Biochemist: What is the target?

Structural biologist: It is a zinc-finger protein from Geodermatophilus, possibly just one domain of it. The site combines exposed hydrophobic side chains on its strands and C-terminal helix with the loops nearby.

Biochemist: The target sequence is: MSAPTVAATVVAARSRAHGPTTALWHAVSLHRPTAEVDGACELTLCGSLARIDVDQPWPTPARDVCPACVVLTR

The starting antibody Fv, with its heavy chain (HC) and light chain (LC) each numbered sequentially, is: VH: QVQLKESGPGLVAPSQSLSITCTVSGFSLSRYVIHWVRQPPGKGLEWLGVIIPYDKKLYNSALMSRLSINRDNSKSQVFLKLNSLQTDDTAIYYCARMGPGTSLYFDYWGQGTLVTVSA VL: DIQMTQSPASLSASVGETVTITCRASENINNLLAWYQHKQGKSPQLLVYNADNLFEGVPSRFSGSGSGTQFSLKINSLQPEDFGSYYCQHSLKLPLTFGGGTKLEIK

Modelled complex:
Amino acid sequence: MSAPTVAATVVAARSRAHGPTTALWHAVSLHRPTAEVDGACELTLCGSLARIDVDQPWPTPARDVCPACVVLTR
Amino acid sequence: QVQLKESGPGLVAPSQSLSITCTVSGFSLSRYVIHWVRQPPGKGLEWLGVIIPYDKKLYNSALMSRLSINRDNSKSQVFLKLNSLQTDDTAIYYCARMGPGTSLYFDYWGQGTLVTVSA
Amino acid sequence: DIQMTQSPASLSASVGETVTITCRASENINNLLAWYQHKQGKSPQLLVYNADNLFEGVPSRFSGSGSGTQFSLKINSLQPEDFGSYYCQHSLKLPLTFGGGTKLEIK
Repeated sequence: MSAPTVAATVVAARSRAHGPTTALWHAVSLHRPTAEVDGACELTLCGSLARIDVDQPWPTPARDVCPACVVLTR
Repeated sequence: QVQLKESGPGLVAPSQSLSITCTVSGFSLSRYVIHWVRQPPGKGLEWLGVIIPYDKKLYNSALMSRLSINRDNSKSQVFLKLNSLQTDDTAIYYCARMGPGTSLYFDYWGQGTLVTVSA
Repeated sequence: DIQMTQSPASLSASVGETVTITCRASENINNLLAWYQHKQGKSPQLLVYNADNLFEGVPSRFSGSGSGTQFSLKINSLQPEDFGSYYCQHSLKLPLTFGGGTKLEIK
């Protein structure tokens, strides 16, 4: 009997505006409960750093979303 | 400053495997994602795949049964392996850094390494 | 897969001239297009991302334009260092695909 596979949870995270870069919603892949990581600064799937916001769904309905993270999550 | 360098075998026989190492400097693999791209002689560029955070691997479906990408962040290295080589796998192989921002563009590339698959 | 068609395949021009290279996508890619310069024996170099954003350090004589399926790279007042090959690349979905290239030669 093999151990069950732990499915990754994809959550939204907000980047900071920095220089010419605007703040965007990004995807973060998590293997822990979201309550433990809400508000944490994590590495997004595109390699940016962003702050997790468990109240924002992924996929997000917001317009200001990182296209790279969309592509990398399908 | 930002540098990427591919190191590969040069000449490889058909049916064998190639392994290429991309060594990076001037930035951390914990912050930046590396893609693989190749260019056969006289032909266009072909995206091969990527390893992204939490070791998620995304491959070009045309090659995905033969392709493996791995990384070792502590060594600043990303690895490409391509199995069951055919002569049309002859190409210059590049690693490329995905730029920060809103789309998948490559802000810095390695110089490339030629791999020739020949009997 | 999205097909990226570049034209012309090759182009001869003199220093000081203005040239335009075009790229057509087989489907709407919004503004998700990048341009690269690639000189033989060198690394490819990013010129433009998101169709019209000039990459840091790229001379202002380069400009990108377009959206949807039709895109252009314009090089004003060509310099000797501008000769080489140019490629477009979309990033709407995987696999990422490139145009066939445009070779720009000095006349």

Structural biologist: Every structure and binding outcome here is predicted, not measured. Each variant is compared with the parent sequence, the best design so far.

Biochemist: What about HC Met98→Thr, HC Thr102→Trp and LC Lys93→Met? Met98 rests on target Cys46, and Lys93 grazes target Val71. Thr102 contacts target Leu24 and Pro67 and shares a backbone hydrogen bond with Ala68.

Structural biologist: The variant is predicted to bind worse. It has no reliable placement, so its contacts are unknown, though tryptophan may crowd threonine's spot.

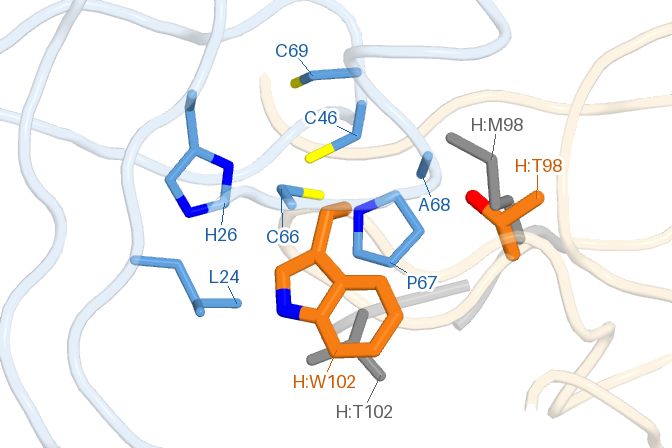
HC Thr102→Trp and Met98→Thr overlaid on the parent's pose near target Leu24, Cys46 and Pro67, with old side chains gray, new ones orange and target residues blue. Each close-up shows one of several predicted models, with close polar atoms joined by dashes; the discussion ignores those that don't recur across predictions.

Biochemist: And HC Ile52→Val, Leu58→Asn and Leu104→Met? All three original residues touch target Leu72; Ile52 also meets target Leu45, and Leu104 meets Ala68 and Val71.

Structural biologist: The calculation disfavors them, and the docking is uncertain. Changing three neighbors of target Leu72 together may loosen that hydrophobic cluster.

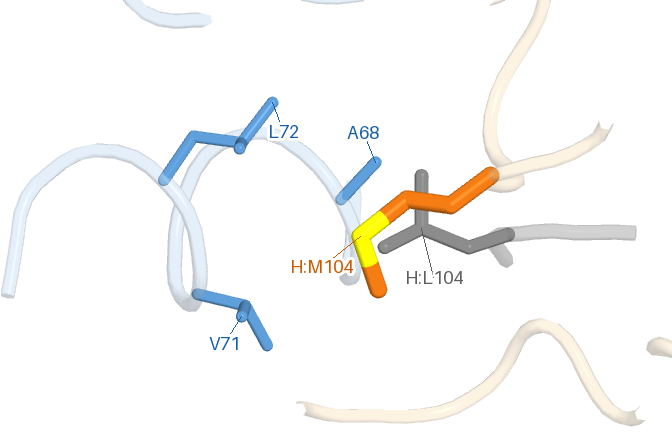
HC Leu104→Met beside target Ala68, Val71 and Leu72.

Biochemist: How about HC Arg31→His, Leu58→Phe and Ser103→Gly? Arg31 skims target Leu43, Gly47 and Leu49, Leu58 leans on target Leu72, and Ser103 brushes target Pro67 and Ala68.

Structural biologist: This set is inferior by the score. Without a dependable model of the complex, no single swap can be blamed.

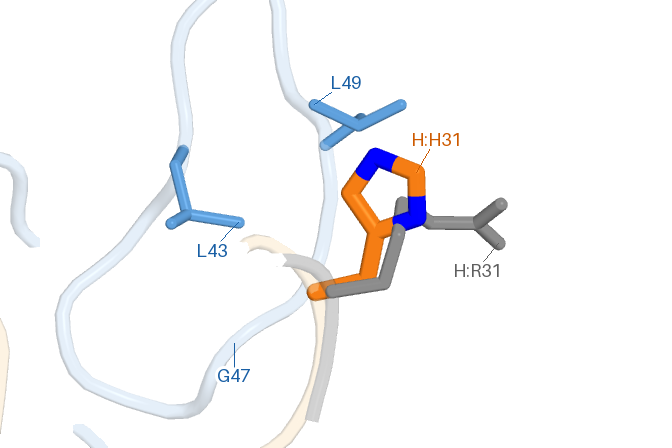
HC Arg31→His overlaid on the parent's pose near target Leu43, Gly47 and Leu49.

Biochemist: Suppose HC Arg31→His comes with HC Tyr54→Asn, where tyrosine lies against target Ser29 and His31 and hydrogen-bonds to Glu42?

Structural biologist: That is computed to be unfavorable, again with no trustworthy pose. Losing the ring may matter, but so may the histidine.

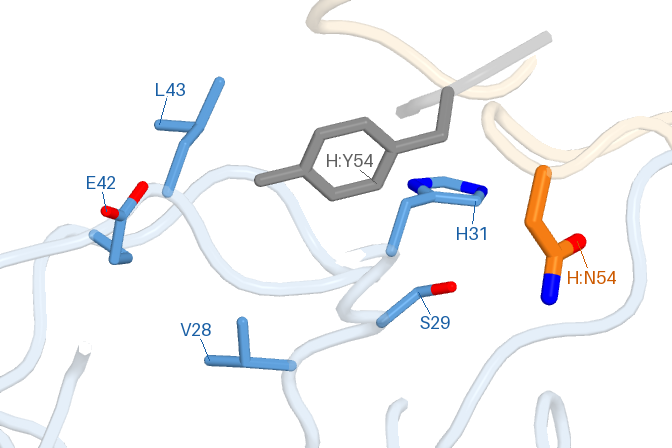
HC Tyr54→Asn near target Ser29, His31 and Glu42.

Biochemist: What of HC Met98→Val, HC Thr102→Ile and LC Leu92→Ile? The originals meet target Cys46, the Leu24–Pro67–Ala68 patch and, faintly, Val71, respectively.

Structural biologist: Binding is predicted to be worse, and the placement is unresolved. Valine may be too short to reach target Cys46, but that is conjecture.

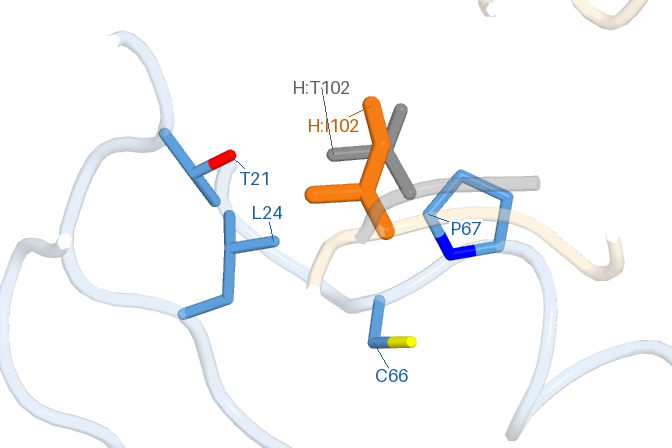
HC Thr102→Ile near target Leu24, Cys66 and Pro67.

Biochemist: And HC Tyr54→Leu with LC Leu94→Trp? The tyrosine sits by target Ser29, His31 and Glu42, the leucine against target Val71.

Structural biologist: The pair is disfavored by the calculation and finds no convincing pose. Either the missing ring at HC 54 or the added bulk at LC 94 could be responsible.

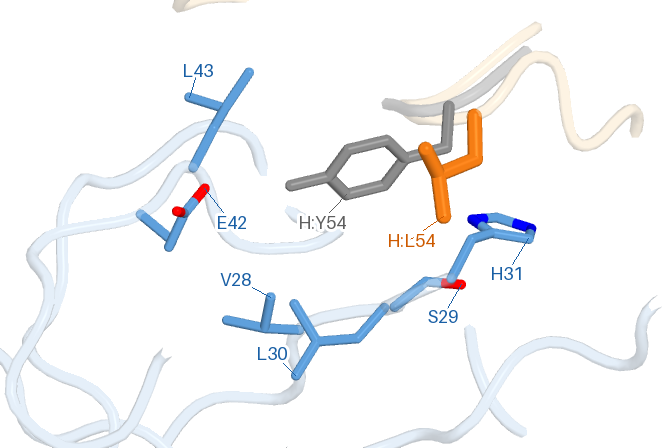
HC Tyr54→Leu overlaid on the parent's pose near target Ser29, His31 and Glu42.

Biochemist: How about HC Lys56→Phe, LC Leu32→Met and LC Leu92→Tyr? Lys56 hydrogen-bonds to the target's Leu72 backbone, Leu32 touches target Pro67, and Leu92 grazes target Val71.

Structural biologist: This variant is predicted to bind better and becomes the parent sequence. Phe56 covers target Ser29 and Leu45, Met32 keeps the proline contact, and Tyr92's backbone hydrogen-bonds to target Arg74. HC Ile52 loses target Leu72, and HC Pro53 loses target Leu45. Burying strand surface under a ring plausibly helps, though the swaps share the credit.

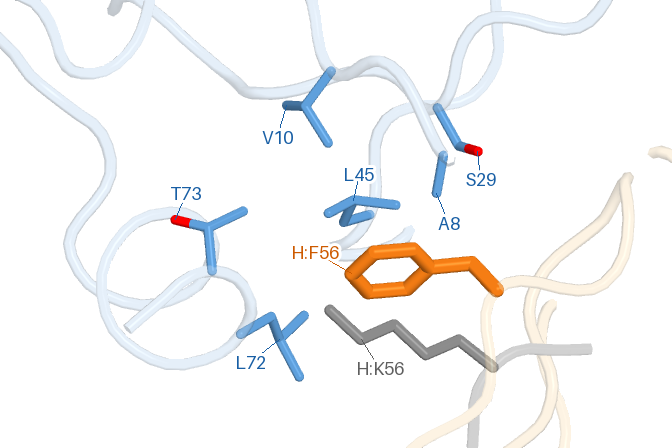
HC Lys56→Phe near target Ala8, Val10, Ser29 and Leu45.

Biochemist: What about HC Phe56→Thr, HC Pro100→Gln and LC Leu94→Trp? Phe56 has those strand contacts, Pro100 skims target Gly47 and Ser48, and Leu94 meets target Val71.

Structural biologist: By the score it is far inferior, with no credible docking. Removing the ring may uncover target Leu45, while losing proline may loosen the binder's loop.

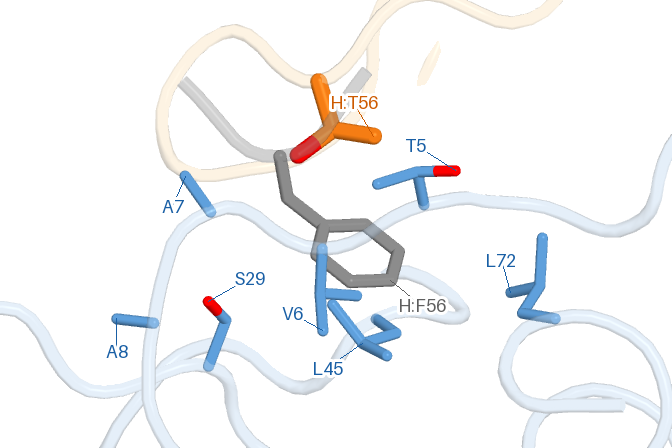
HC Phe56→Thr near target Ala8, Ser29 and Leu45.

Biochemist: And HC Met98→Lys alone, where methionine rests on target Cys46?

Structural biologist: Predicted binding is about the same, so the parent sequence stays. Lysine keeps that contact and hydrogen-bonds to the cysteine's backbone. HC Val33 gains target Leu43 and Gly47, and HC Tyr54 bonds to target Glu42, but HC Thr102 loses target Pro67. The cost of burying a charge may offset the gains.

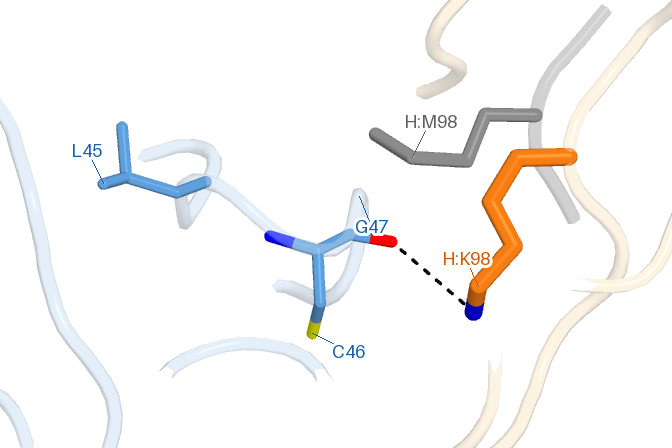
HC Met98→Lys beside target Leu45, Cys46 and Gly47.

Biochemist: What of HC Tyr32→Val and Ser103→Thr, whose original residues only brush target Leu43 and Ala68, respectively?

Structural biologist: The calculation is essentially neutral, and neither is kept. Val32 makes no lasting contact, Thr103 still brushes target Ala68, and HC Tyr54 bonds to target Glu42. Both swaps seem peripheral.

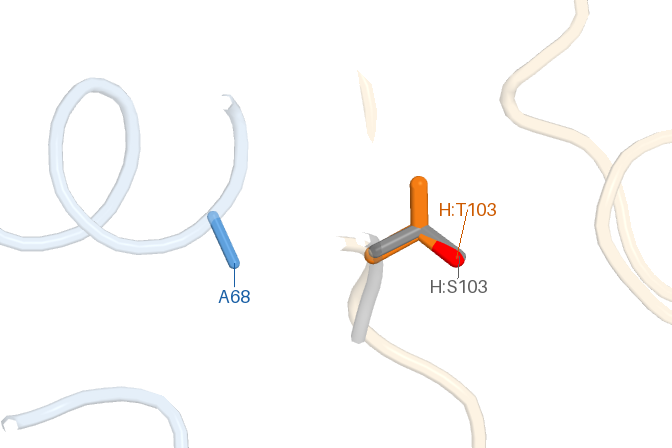
HC Ser103→Thr beside target Ala68.

Biochemist: How about HC Leu58→Arg alone, where leucine leans on target Leu72?

Structural biologist: It is computed to be favorable and carries forward. Arginine hydrogen-bonds to the target's Leu72 backbone, while HC Phe56 gains contact with that leucine. Carbonyls at a helix end often lack partners, which probably suits a long, positive donor.

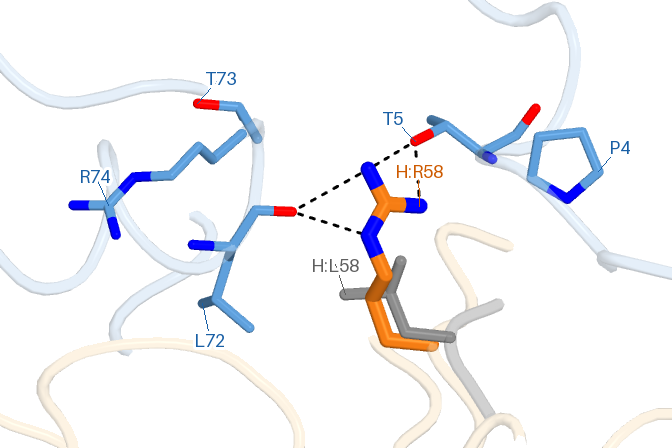
HC Leu58→Arg near target Leu72, Thr73 and Arg74.

Biochemist: Now suppose HC Met98→Lys and Ser103→Thr come together, with methionine on target Cys46 and serine grazing target Ala68?

Structural biologist: The pair is superior by the score, and both join the parent sequence. Lys98 again bonds to the cysteine's backbone, while Thr103 remains marginal. HC Thr102 gains target Leu24, but it and LC Met32 lose target Pro67. Each swap appeared earlier in a neutral variant, so the pairing or the HC Arg58 background may matter; the contacts don't settle it.

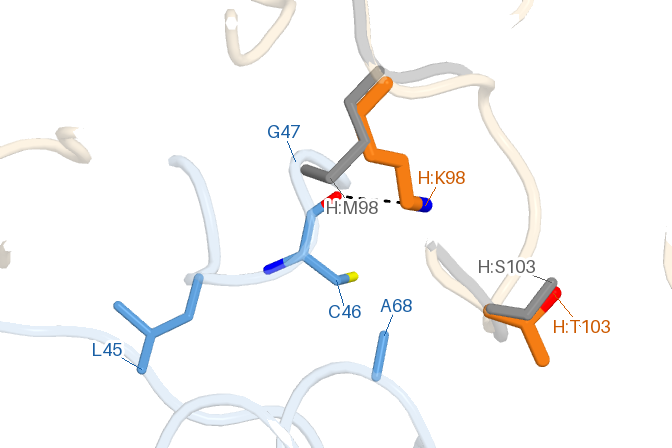
HC Met98→Lys and Ser103→Thr near target Cys46 and Ala68.

Biochemist: And HC Thr102→Asp with Leu104→Ile? Thr102 touches target Leu24 and Cys66 and has its backbone bond to Ala68; Leu104 meets target Ala68 and Leu72.

Structural biologist: They are predicted to bind worse. Asp102 keeps the bond and target Leu24 but trades Cys66 for Pro67, which LC Met32 also regains. Ile104 keeps leucine's partners. A carboxylate in such nonpolar surroundings is the likelier liability.

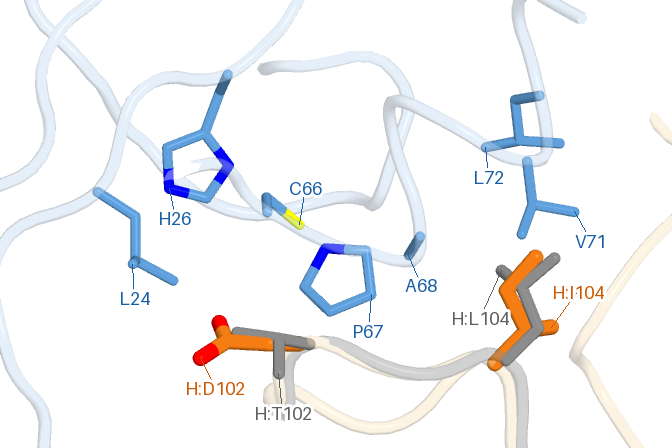
HC Thr102→Asp and Leu104→Ile near target Leu24, Pro67, Ala68 and Leu72.

Biochemist: What about HC Ile52→Met, HC Thr102→Asp and LC Phe55→Tyr? Ile52 touches target Leu45, Thr102 sits as before, and Phe55 has no stable target contact.

Structural biologist: The score is roughly unchanged, so none is kept. Met52 spans target Leu45 and Leu72, Asp102 loses target Cys66, and Tyr55 stays clear. HC Pro53 and Tyr54 engage target Ser29, while HC Phe56 loses target Leu72. Methionine's reach may be offsetting an aspartate penalty.

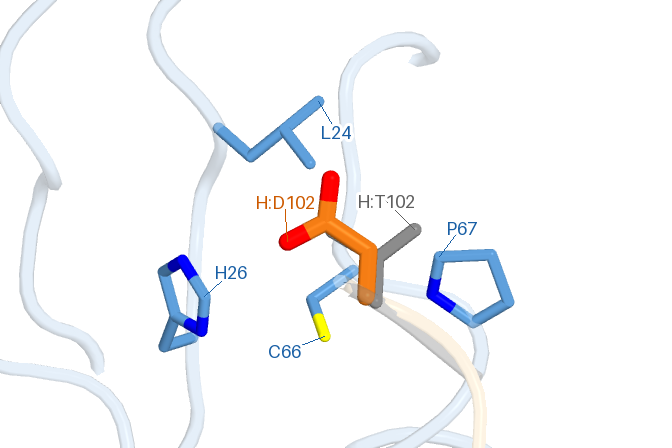
HC Thr102→Asp near target Leu24, Cys66 and Pro67.

Biochemist: And HC Ile52→Met, Tyr54→Phe and Leu104→Ile? Ile52 meets target Leu45, and Leu104 meets target Ala68 and Leu72. Tyr54 lies against target His31 and hydrogen-bonds to it and Glu42.

Structural biologist: The calculation favors this variant, and all three are kept. Met52 bridges target Leu45 and Leu72, Ile104 adds target Val71, and Phe54 rests on target His31 and Glu42 without those bonds. HC Val33, HC Arg58 and LC Met32 gain target Cys46, Arg74 and Pro67, respectively, while HC Arg31 loses target Leu49 and HC Phe56 loses target Leu72. Fuller hydrophobic contact may explain it, though no swap is isolated.

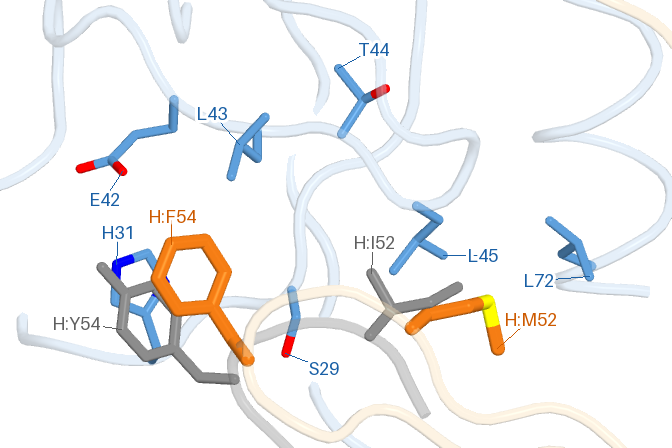
HC Tyr54→Phe and Ile52→Met near target His31, Glu42, Leu45 and Leu72.

Biochemist: Which design comes out best?

Structural biologist: That one, which has a confidently modelled interface and is predicted to bind far better than the start: VH: QVQLKESGPGLVAPSQSLSITCTVSGFSLSRYVIHWVRQPPGKGLEWLGVIMPFDFKRYNSALMSRLSINRDNSKSQVFLKLNSLQTDDTAIYYCARKGPGTTIYFDYWGQGTLVTVSA VL: DIQMTQSPASLSASVGETVTITCRASENINNMLAWYQHKQGKSPQLLVYNADNLFEGVPSRFSGSGSGTQFSLKINSLQPEDFGSYYCQHSYKLPLTFGGGTKLEIK

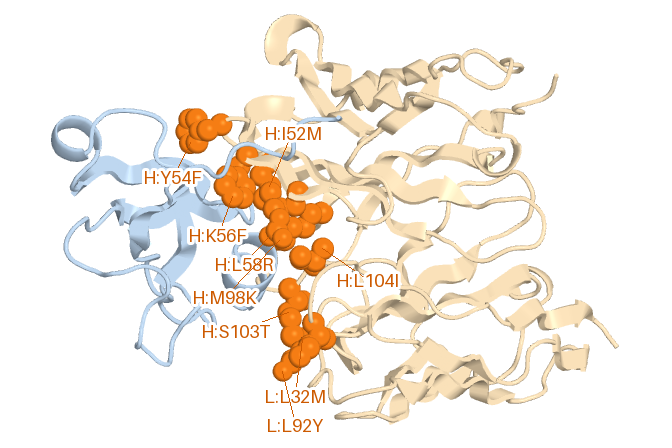
The final complex, with the target pale blue, the binder pale orange and side chains that differ from the start as orange spheres.

Biochemist: So what does this target want from a binder?

Structural biologist: The predictions favor hydrophobic cover with hydrogen bonds to the target's backbone. HC Met52 bridges target Leu45 and Leu72, while HC Ile104 and LC Leu94 lie along the helix. Rings suit HC 54, by target His31 and Glu42, and HC 56, over target Ala8, Val10, Ser29 and Leu45.

Long, positive donors suit HC 58, facing the target's Leu72 and Arg74 backbone, and, depending on context, HC 98, facing target Cys46. Arg58 is the only swap favored on its own. HC 102 appears to want a small, neutral residue beside target Ala68.

The predictions lean against bulk or negative charge at HC 102, losing either ring, and tryptophan at LC 94, although each of those cautions comes from combined swaps.